The site on this bacterial VapC family toxin, part of a type II toxin-antitoxin system, posed a problem of mixed chemistry. Alanine, valine and isoleucine side chains lay among carboxylates, glutamines and a lysine, so a binder had to cover nonpolar surface without stranding the neighboring polar groups away from water or a partner.

The target sequence was: MASVYLETSVIGYLASRSGADIIFAANQLMTLEWWNGHRARFDLFASQAVVDECSAGDPVAAQERLVFLDGIPVLAINAATQNLAQELIRHVGLPAKAAVDAVHIATAALNKIDYLLTWNCKHIANPAFRRKIEDVLNGVGLVPPVICTPQEILNV

The starting design, a helical minibinder of 66 residues, was: VDFISAEDAEELIRRFEKVDKKSGRMSSFLRSMEKRLSSSGSESVSESALALFRFLVSVFEEELRQ

Backbone model:
Amino acid sequence: MASVYLETSVIGYLASRSGADIIFAANQLMTLEWWNGHRARFDLFASQAVVDECSAGDPVAAQERLVFLDGIPVLAINAATQNLAQELIRHVGLPAKAAVDAVHIATAALNKIDYLLTWNCKHIANPAFRRKIEDVLNGVGLVPPVICTPQEILNV
Amino acid sequence: VDFISAEDAEELIRRFEKVDKKSGRMSSFLRSMEKRLSSSGSESVSESALALFRFLVSVFEEELRQ
Repeated sequence: MASVYLETSVIGYLASRSGADIIFAANQLMTLEWWNGHRARFDLFASQAVVDECSAGDPVAAQERLVFLDGIPVLAINAATQNLAQELIRHVGLPAKAAVDAVHIATAALNKIDYLLTWNCKHIANPAFRRKIEDVLNGVGLVPPVICTPQEILNV
Repeated sequence: VDFISAEDAEELIRRFEKVDKKSGRMSSFLRSMEKRLSSSGSESVSESALALFRFLVSVFEEELRQ
């Protein structure tokens, strides 16, 4: 079965309450459709970065996010992860505040993940960065994961 | 278990908080991680959690140097 890395923003959409924002609500419905109806076709993974991001903030909201990670394998973060994330920050030109986003990409690539599933279109699923991300990963002998949104993976 | 002293980590986060006033999100995240790591007492601390914290601190230490 193909593998999927659940980036933190996907968990955020699953756990969030609906608001007045129509775009957020539509994205949430697509995320729930994939989660409820499609996730069984994939091997799902998270990482310590996803766990730590889900643990931050309001304790009640954090617990609601963490429930979605029950039973999902947590990929390790080690020196190789750090070194690759640093290369991504440097070559892609990511700001320091996106350092965790670089860790998500590095972790997925080092673990040979097929799909990096995310709603983070600013730093991860951003077409302006795609070629640079691929150049870094190919340059160290890794096959880039397919970075996609829940809307896109619904058609896989 | 600590690759940077708790006092040094706390000082670095304070310095970054003064610079990161607009967003505050990453500073808050670092504070959350520091709290969980320093409150582990008799419980084991995940090597991945320490590695992530170290990495983020090093990225912001470099940012503050400039």

Every structure and binding outcome here came from prediction, and none from measurement. Each candidate carried one edit to the template, meaning the best binder up to that point, which was replaced only when a candidate surpassed it.

The first candidate carried F29->Y in helix 2, where the phenylalanine lay against target D52, E53, A56 and V100. Under this edit, predicted affinity moved downward. The tyrosine kept those neighbors except A56, and its hydroxyl may have been awkward to accommodate beside the acidic pair.

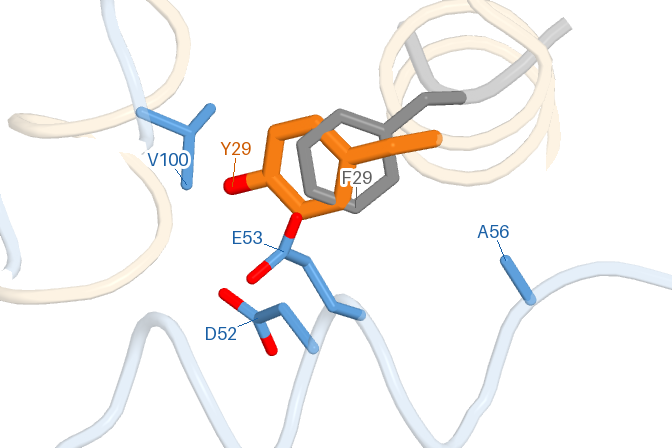
F29->Y is shown with the old side chain in gray, the new one in orange, and target D52, E53, A56 and V100 in blue. Each close-up shows one of several predicted models, with close polar atoms joined by dashes; the description keeps to bonds found in a majority of the models.

F60->K replaced a helix 3 ring that rested on target A96 and K97. For this binder, modelled association was disfavored relative to the template. The lysine found no lasting contact, and binder A51 parted from target I77. A positive charge near target K97 was a plausible liability.

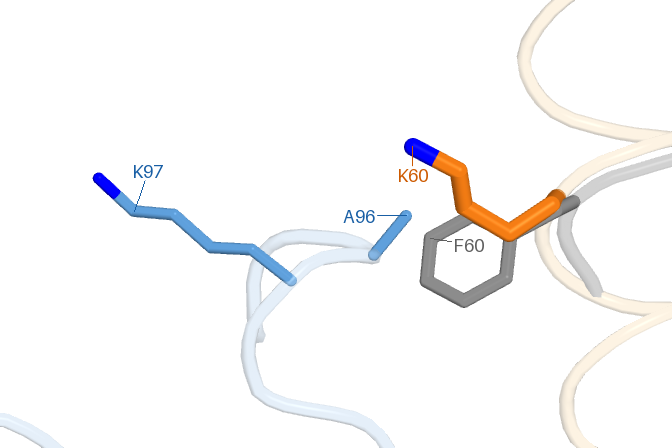
F60->K is shown with target A96 and K97.

F55->W enlarged a helix 3 residue surrounded by target Q82, A85, Q86, I89, A99 and V103. The mutant was expected to bind less avidly than the template. It could not be placed reliably on the target, although the surroundings of the original ring suggested too little room for an indole.

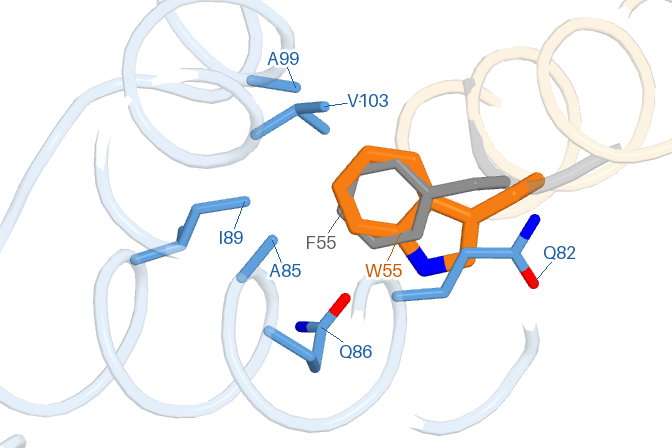
F55->W is shown with target Q82, A85, Q86, I89, A99 and V103.

M33->A shortened a helix 2 side chain that only grazed target D52. Computed affinity moved downward, and the binding geometry became uncertain. So marginal a contact hardly explained the loss; the methionine may have supported the binder's own packing.

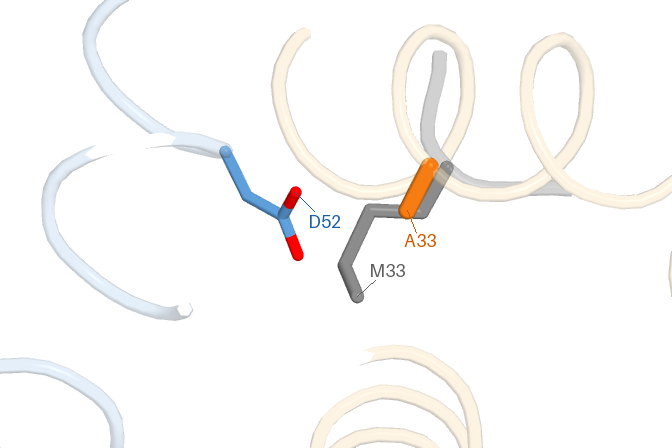
M33->A is shown with target D52.

M33->V put a branched residue in place of the same methionine at the fringe of target D52. Predicted association was strongly disfavored relative to the template, again without a dependable arrangement of the complex. Valine, like alanine, lacked methionine's reach, and its poorer helix propensity may have added to the cost.

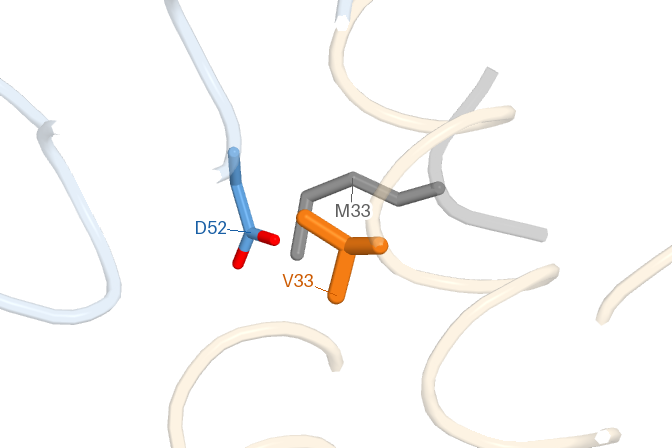
M33->V is shown with target D52.

L56->A trimmed a helix 3 leucine that covered target A99 and V100. The mutant was predicted to bind far less avidly than the template. Its placement was unresolved, but removing most of the side chain probably left a gap over this nonpolar patch.

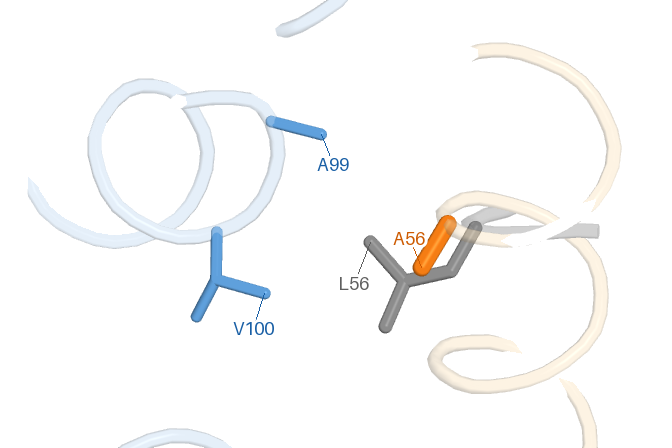
L56->A is shown with target A99 and V100.

S48->T added a methyl group to a helix 3 serine that touched target Q48 and I77 and hydrogen-bonded to the I77 backbone. Under this edit, modelled affinity fell steeply. No trustworthy pose emerged. The close approach needed for that hydrogen bond may have left no space for branching.

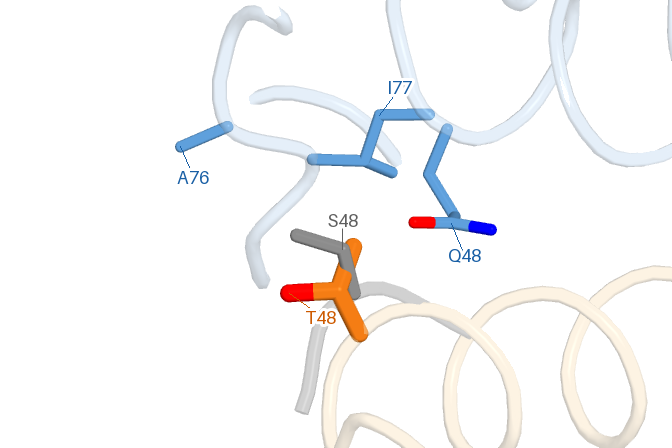
S48->T is shown with target Q48, A76 and I77.

F29->L exchanged the ring lying on target D52, E53, A56 and V100 for a smaller aliphatic group. Predicted association was favored over the template, and the edit was carried forward. The leucine retained target D52 and E53, while binder M26 gained contact with target V100. Together with the tyrosine result, this suggested that less bulk let helix 2 settle more comfortably.

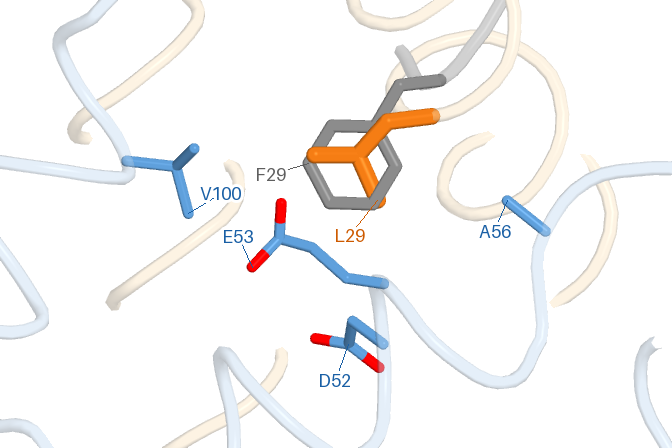
F29->L is shown with target D52, E53, A56 and V100.

L52->I moved the branch point of a helix 3 side chain seated among target A49, D52, I77 and V103. The mutant was expected to bind less avidly than the template. Isoleucine kept target A49 and I77 and picked up Q48, but lost D52 and V103, implying that shape mattered here as well as hydrophobicity.

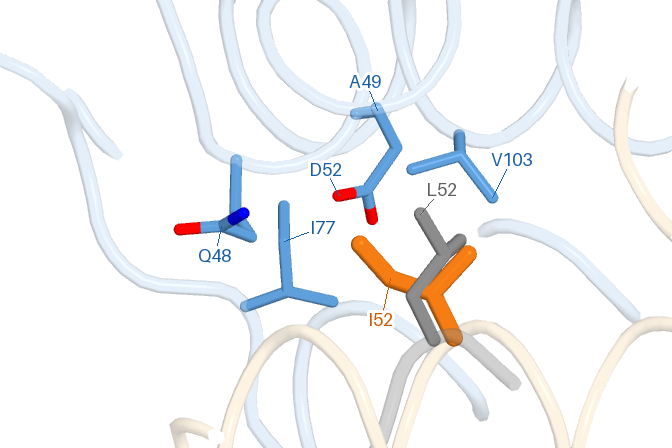
L52->I is shown with target Q48, A49, D52, I77 and V103.

E63->D shortened an acidic helix 3 residue that leaned on target A96. Computed affinity did not move appreciably, and the template was retained. Aspartate still met A96, so this contact appeared insensitive to the difference in length.

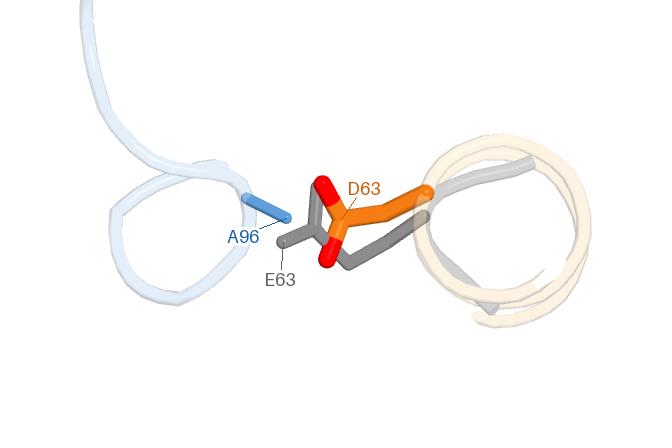
E63->D is shown with target A96.

F60->M substituted a flexible, uncharged chain for the ring on target A96 and K97. For this binder, modelled association was favored, and it became the template. The methionine held no steady target contact in this model, and binder M26 lost target V100, so contacts did not explain the gain. Since lysine had also lost contact, methionine's nonpolar character may have distinguished the two.

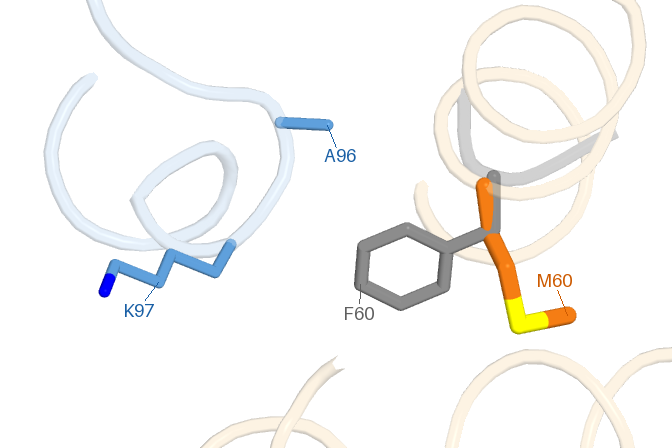
F60->M is shown with target A96 and K97.

E17->R reversed the charge of a helix 1 residue that had no regular contact with the target. The mutant was predicted to bind far more avidly than the template and replaced it. Arginine also stayed off the interface, but binder S46 gained a hydrogen bond to target Q48. The effect was presumably indirect, perhaps through the binder's fold or reduced repulsion from the site's acidic residues.

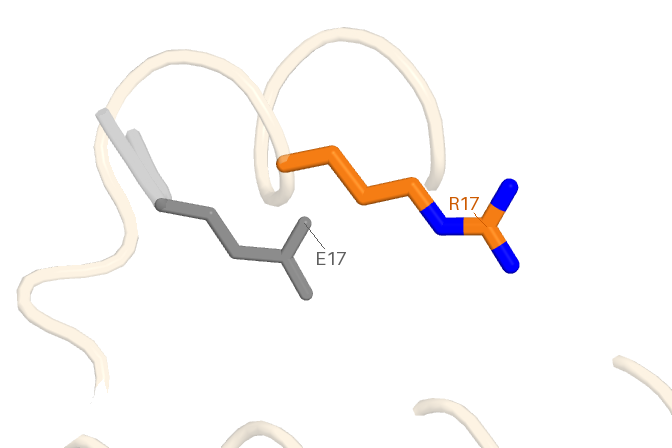
E17->R is shown with the old binder overlaid on the new pose and no target residue near enough to draw.

S48->A removed the hydroxyl of the serine that now nestled against target Q48, A76 and I77 and bonded to the I77 backbone. Predicted affinity moved sharply downward. Alanine merely brushed target Q48, and the backbone bond disappeared. Binder S46, L52 and F55 also lost target Q48, D52 and Q86, respectively. Considered alongside threonine, this pointed to a need for both small size and a hydroxyl.

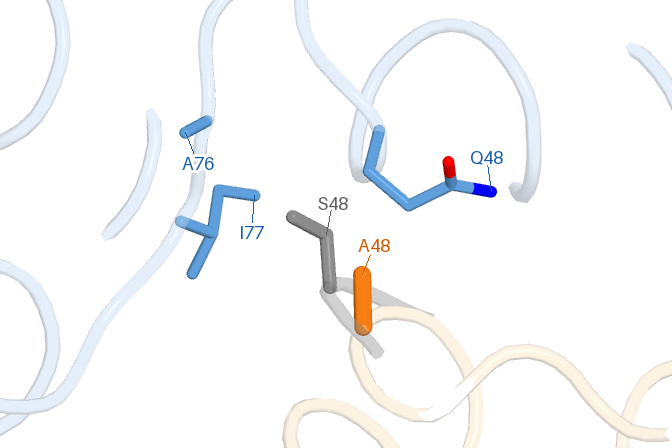
S48->A is shown with target Q48, A76 and I77.

S28->P altered a helix 2 serine in glancing contact with target A56 and G57. Computed association was heavily disfavored relative to the template. Proline still skimmed A56, but binder R25 lost its salt bridge to target D101, and binder M26 and M33 left target K97 and D52, respectively. Lacking an amide hydrogen, proline probably distorted the helix that presented them.

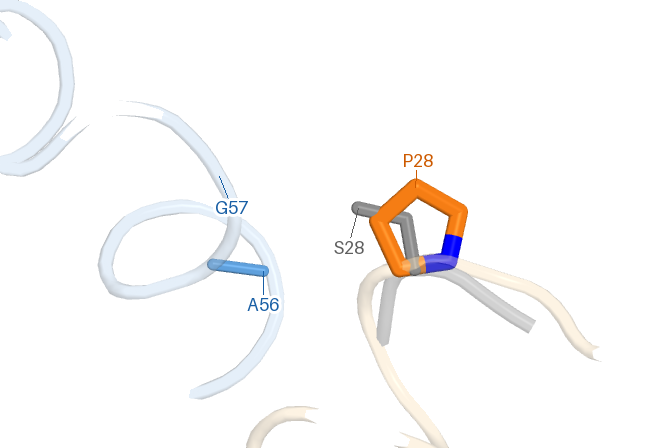
S28->P is shown with target A56 and G57.

I13->L swapped isomers at a helix 1 position without sustained target contact. The mutant was expected to bind much less avidly than the template. Leucine likewise remained clear of the target, yet binder R25, M26 and L29 lost target D101, K97 and V100, respectively. Altered packing within the binder may have displaced helix 2.

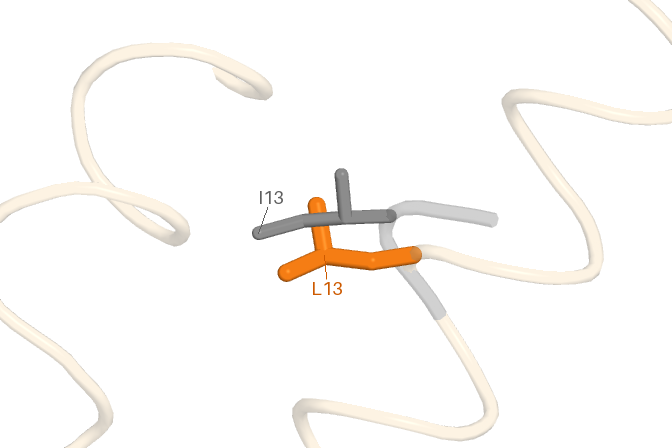
I13->L is shown with no target residue near enough to draw.

S46->Y placed an aromatic ring at a loop position where serine hydrogen-bonded to target Q48. Under this edit, modelled affinity dropped a long way. Tyrosine made no persistent contact, and binder S48 lost its packing against target I77. The larger residue likely sacrificed the hydrogen bond and unsettled the adjoining end of helix 3.

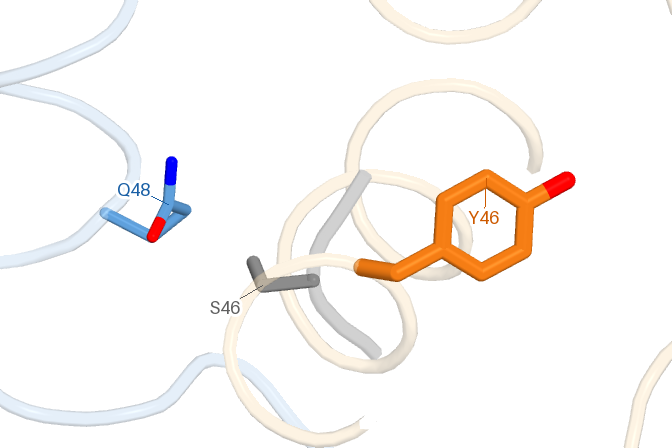
S46->Y is shown with target Q48.

A49->S added a hydroxyl to a helix 3 alanine abutting target Q48. Predicted association was disfavored relative to the template. The serine hydrogen-bonded to target Q48 and D52, but binder S46 lost its bond to Q48, and binder M33 and L52 both left D52. The new bonds apparently did not repay the interactions they displaced.

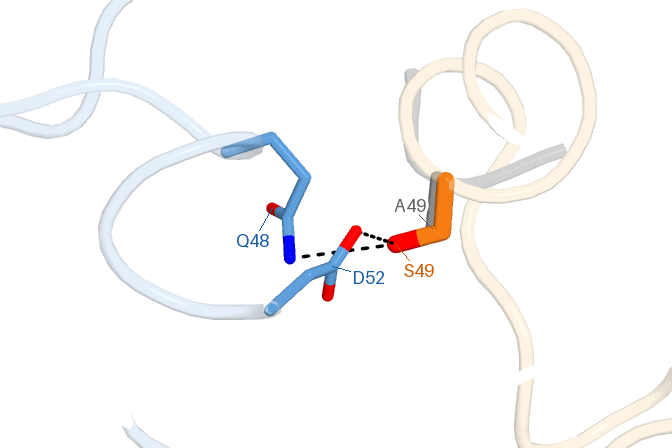
A49->S is shown with target Q48 and D52.

S32->Y enlarged a helix 2 serine that sat against target A56. The mutant was predicted to bind about as well as the template, which was kept. Tyrosine spread over target D52, S55 and A56, while binder M33 and L52 lost target D52 and binder S46 lost its bond to target Q48. The gains and losses seemed to cancel.

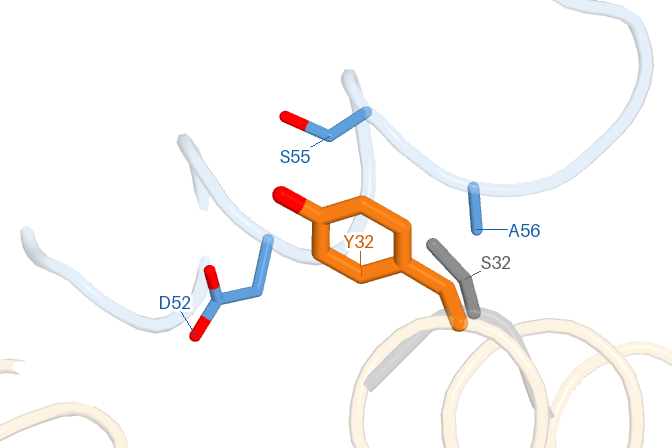
S32->Y is shown with target D52, S55 and A56.

The best design overall carried F29->L + F60->M + E17->R. Its interface was modelled with confidence, and its predicted binding was far better than that of the starting design.

Its sequence was: VDFISAEDAEELIRRFRKVDKKSGRMSSLLRSMEKRLSSSGSESVSESALALFRFLVSVMEEELRQ

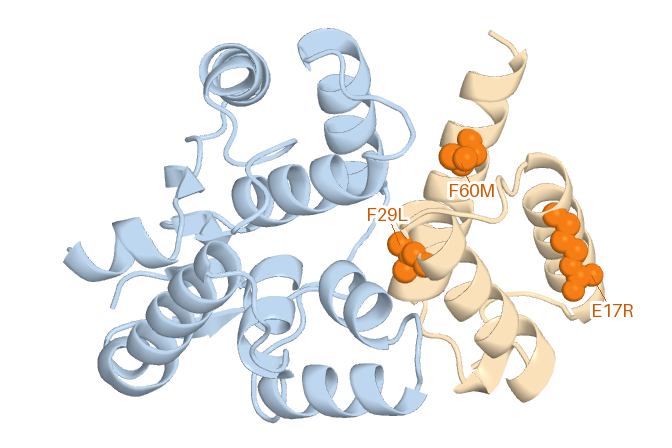
The final complex is shown with the target in pale blue, the binder in pale orange, and the side chains changed by F29->L + F60->M + E17->R as orange spheres.

For this target, the predictions favored a closely fitted nonpolar face on binder helix 3: L52 against target A49, I77 and V103, F55 among target A85, I89 and V103, and L56 on target A99. Binder V59 extended this face but was never varied. At one end, they favored serines at binder positions 46 and 48, bonded to target Q48 and the I77 backbone, with alanine at 49. At the other, methionine was preferred at binder position 60, touching target A96 in the final model, while either acidic residue served at 63.

On binder helix 2, the predictions favored leucine over aromatic residues at 29 and methionine at 33. These were flanked by the unedited R25, paired with target E53 and D101, and R36, paired with target D52. Away from the interface, binder R17 and I13 were preferred. The predictions weighed against more bulk at binder positions 46, 48 and 55, truncation at 33, 48 and 56, beta-branching at 33, 48 and 52, lysine at 60 and proline at 28. Additional contacts from binder positions 32 and 49 brought no predicted benefit where they displaced existing ones around target Q48 and D52.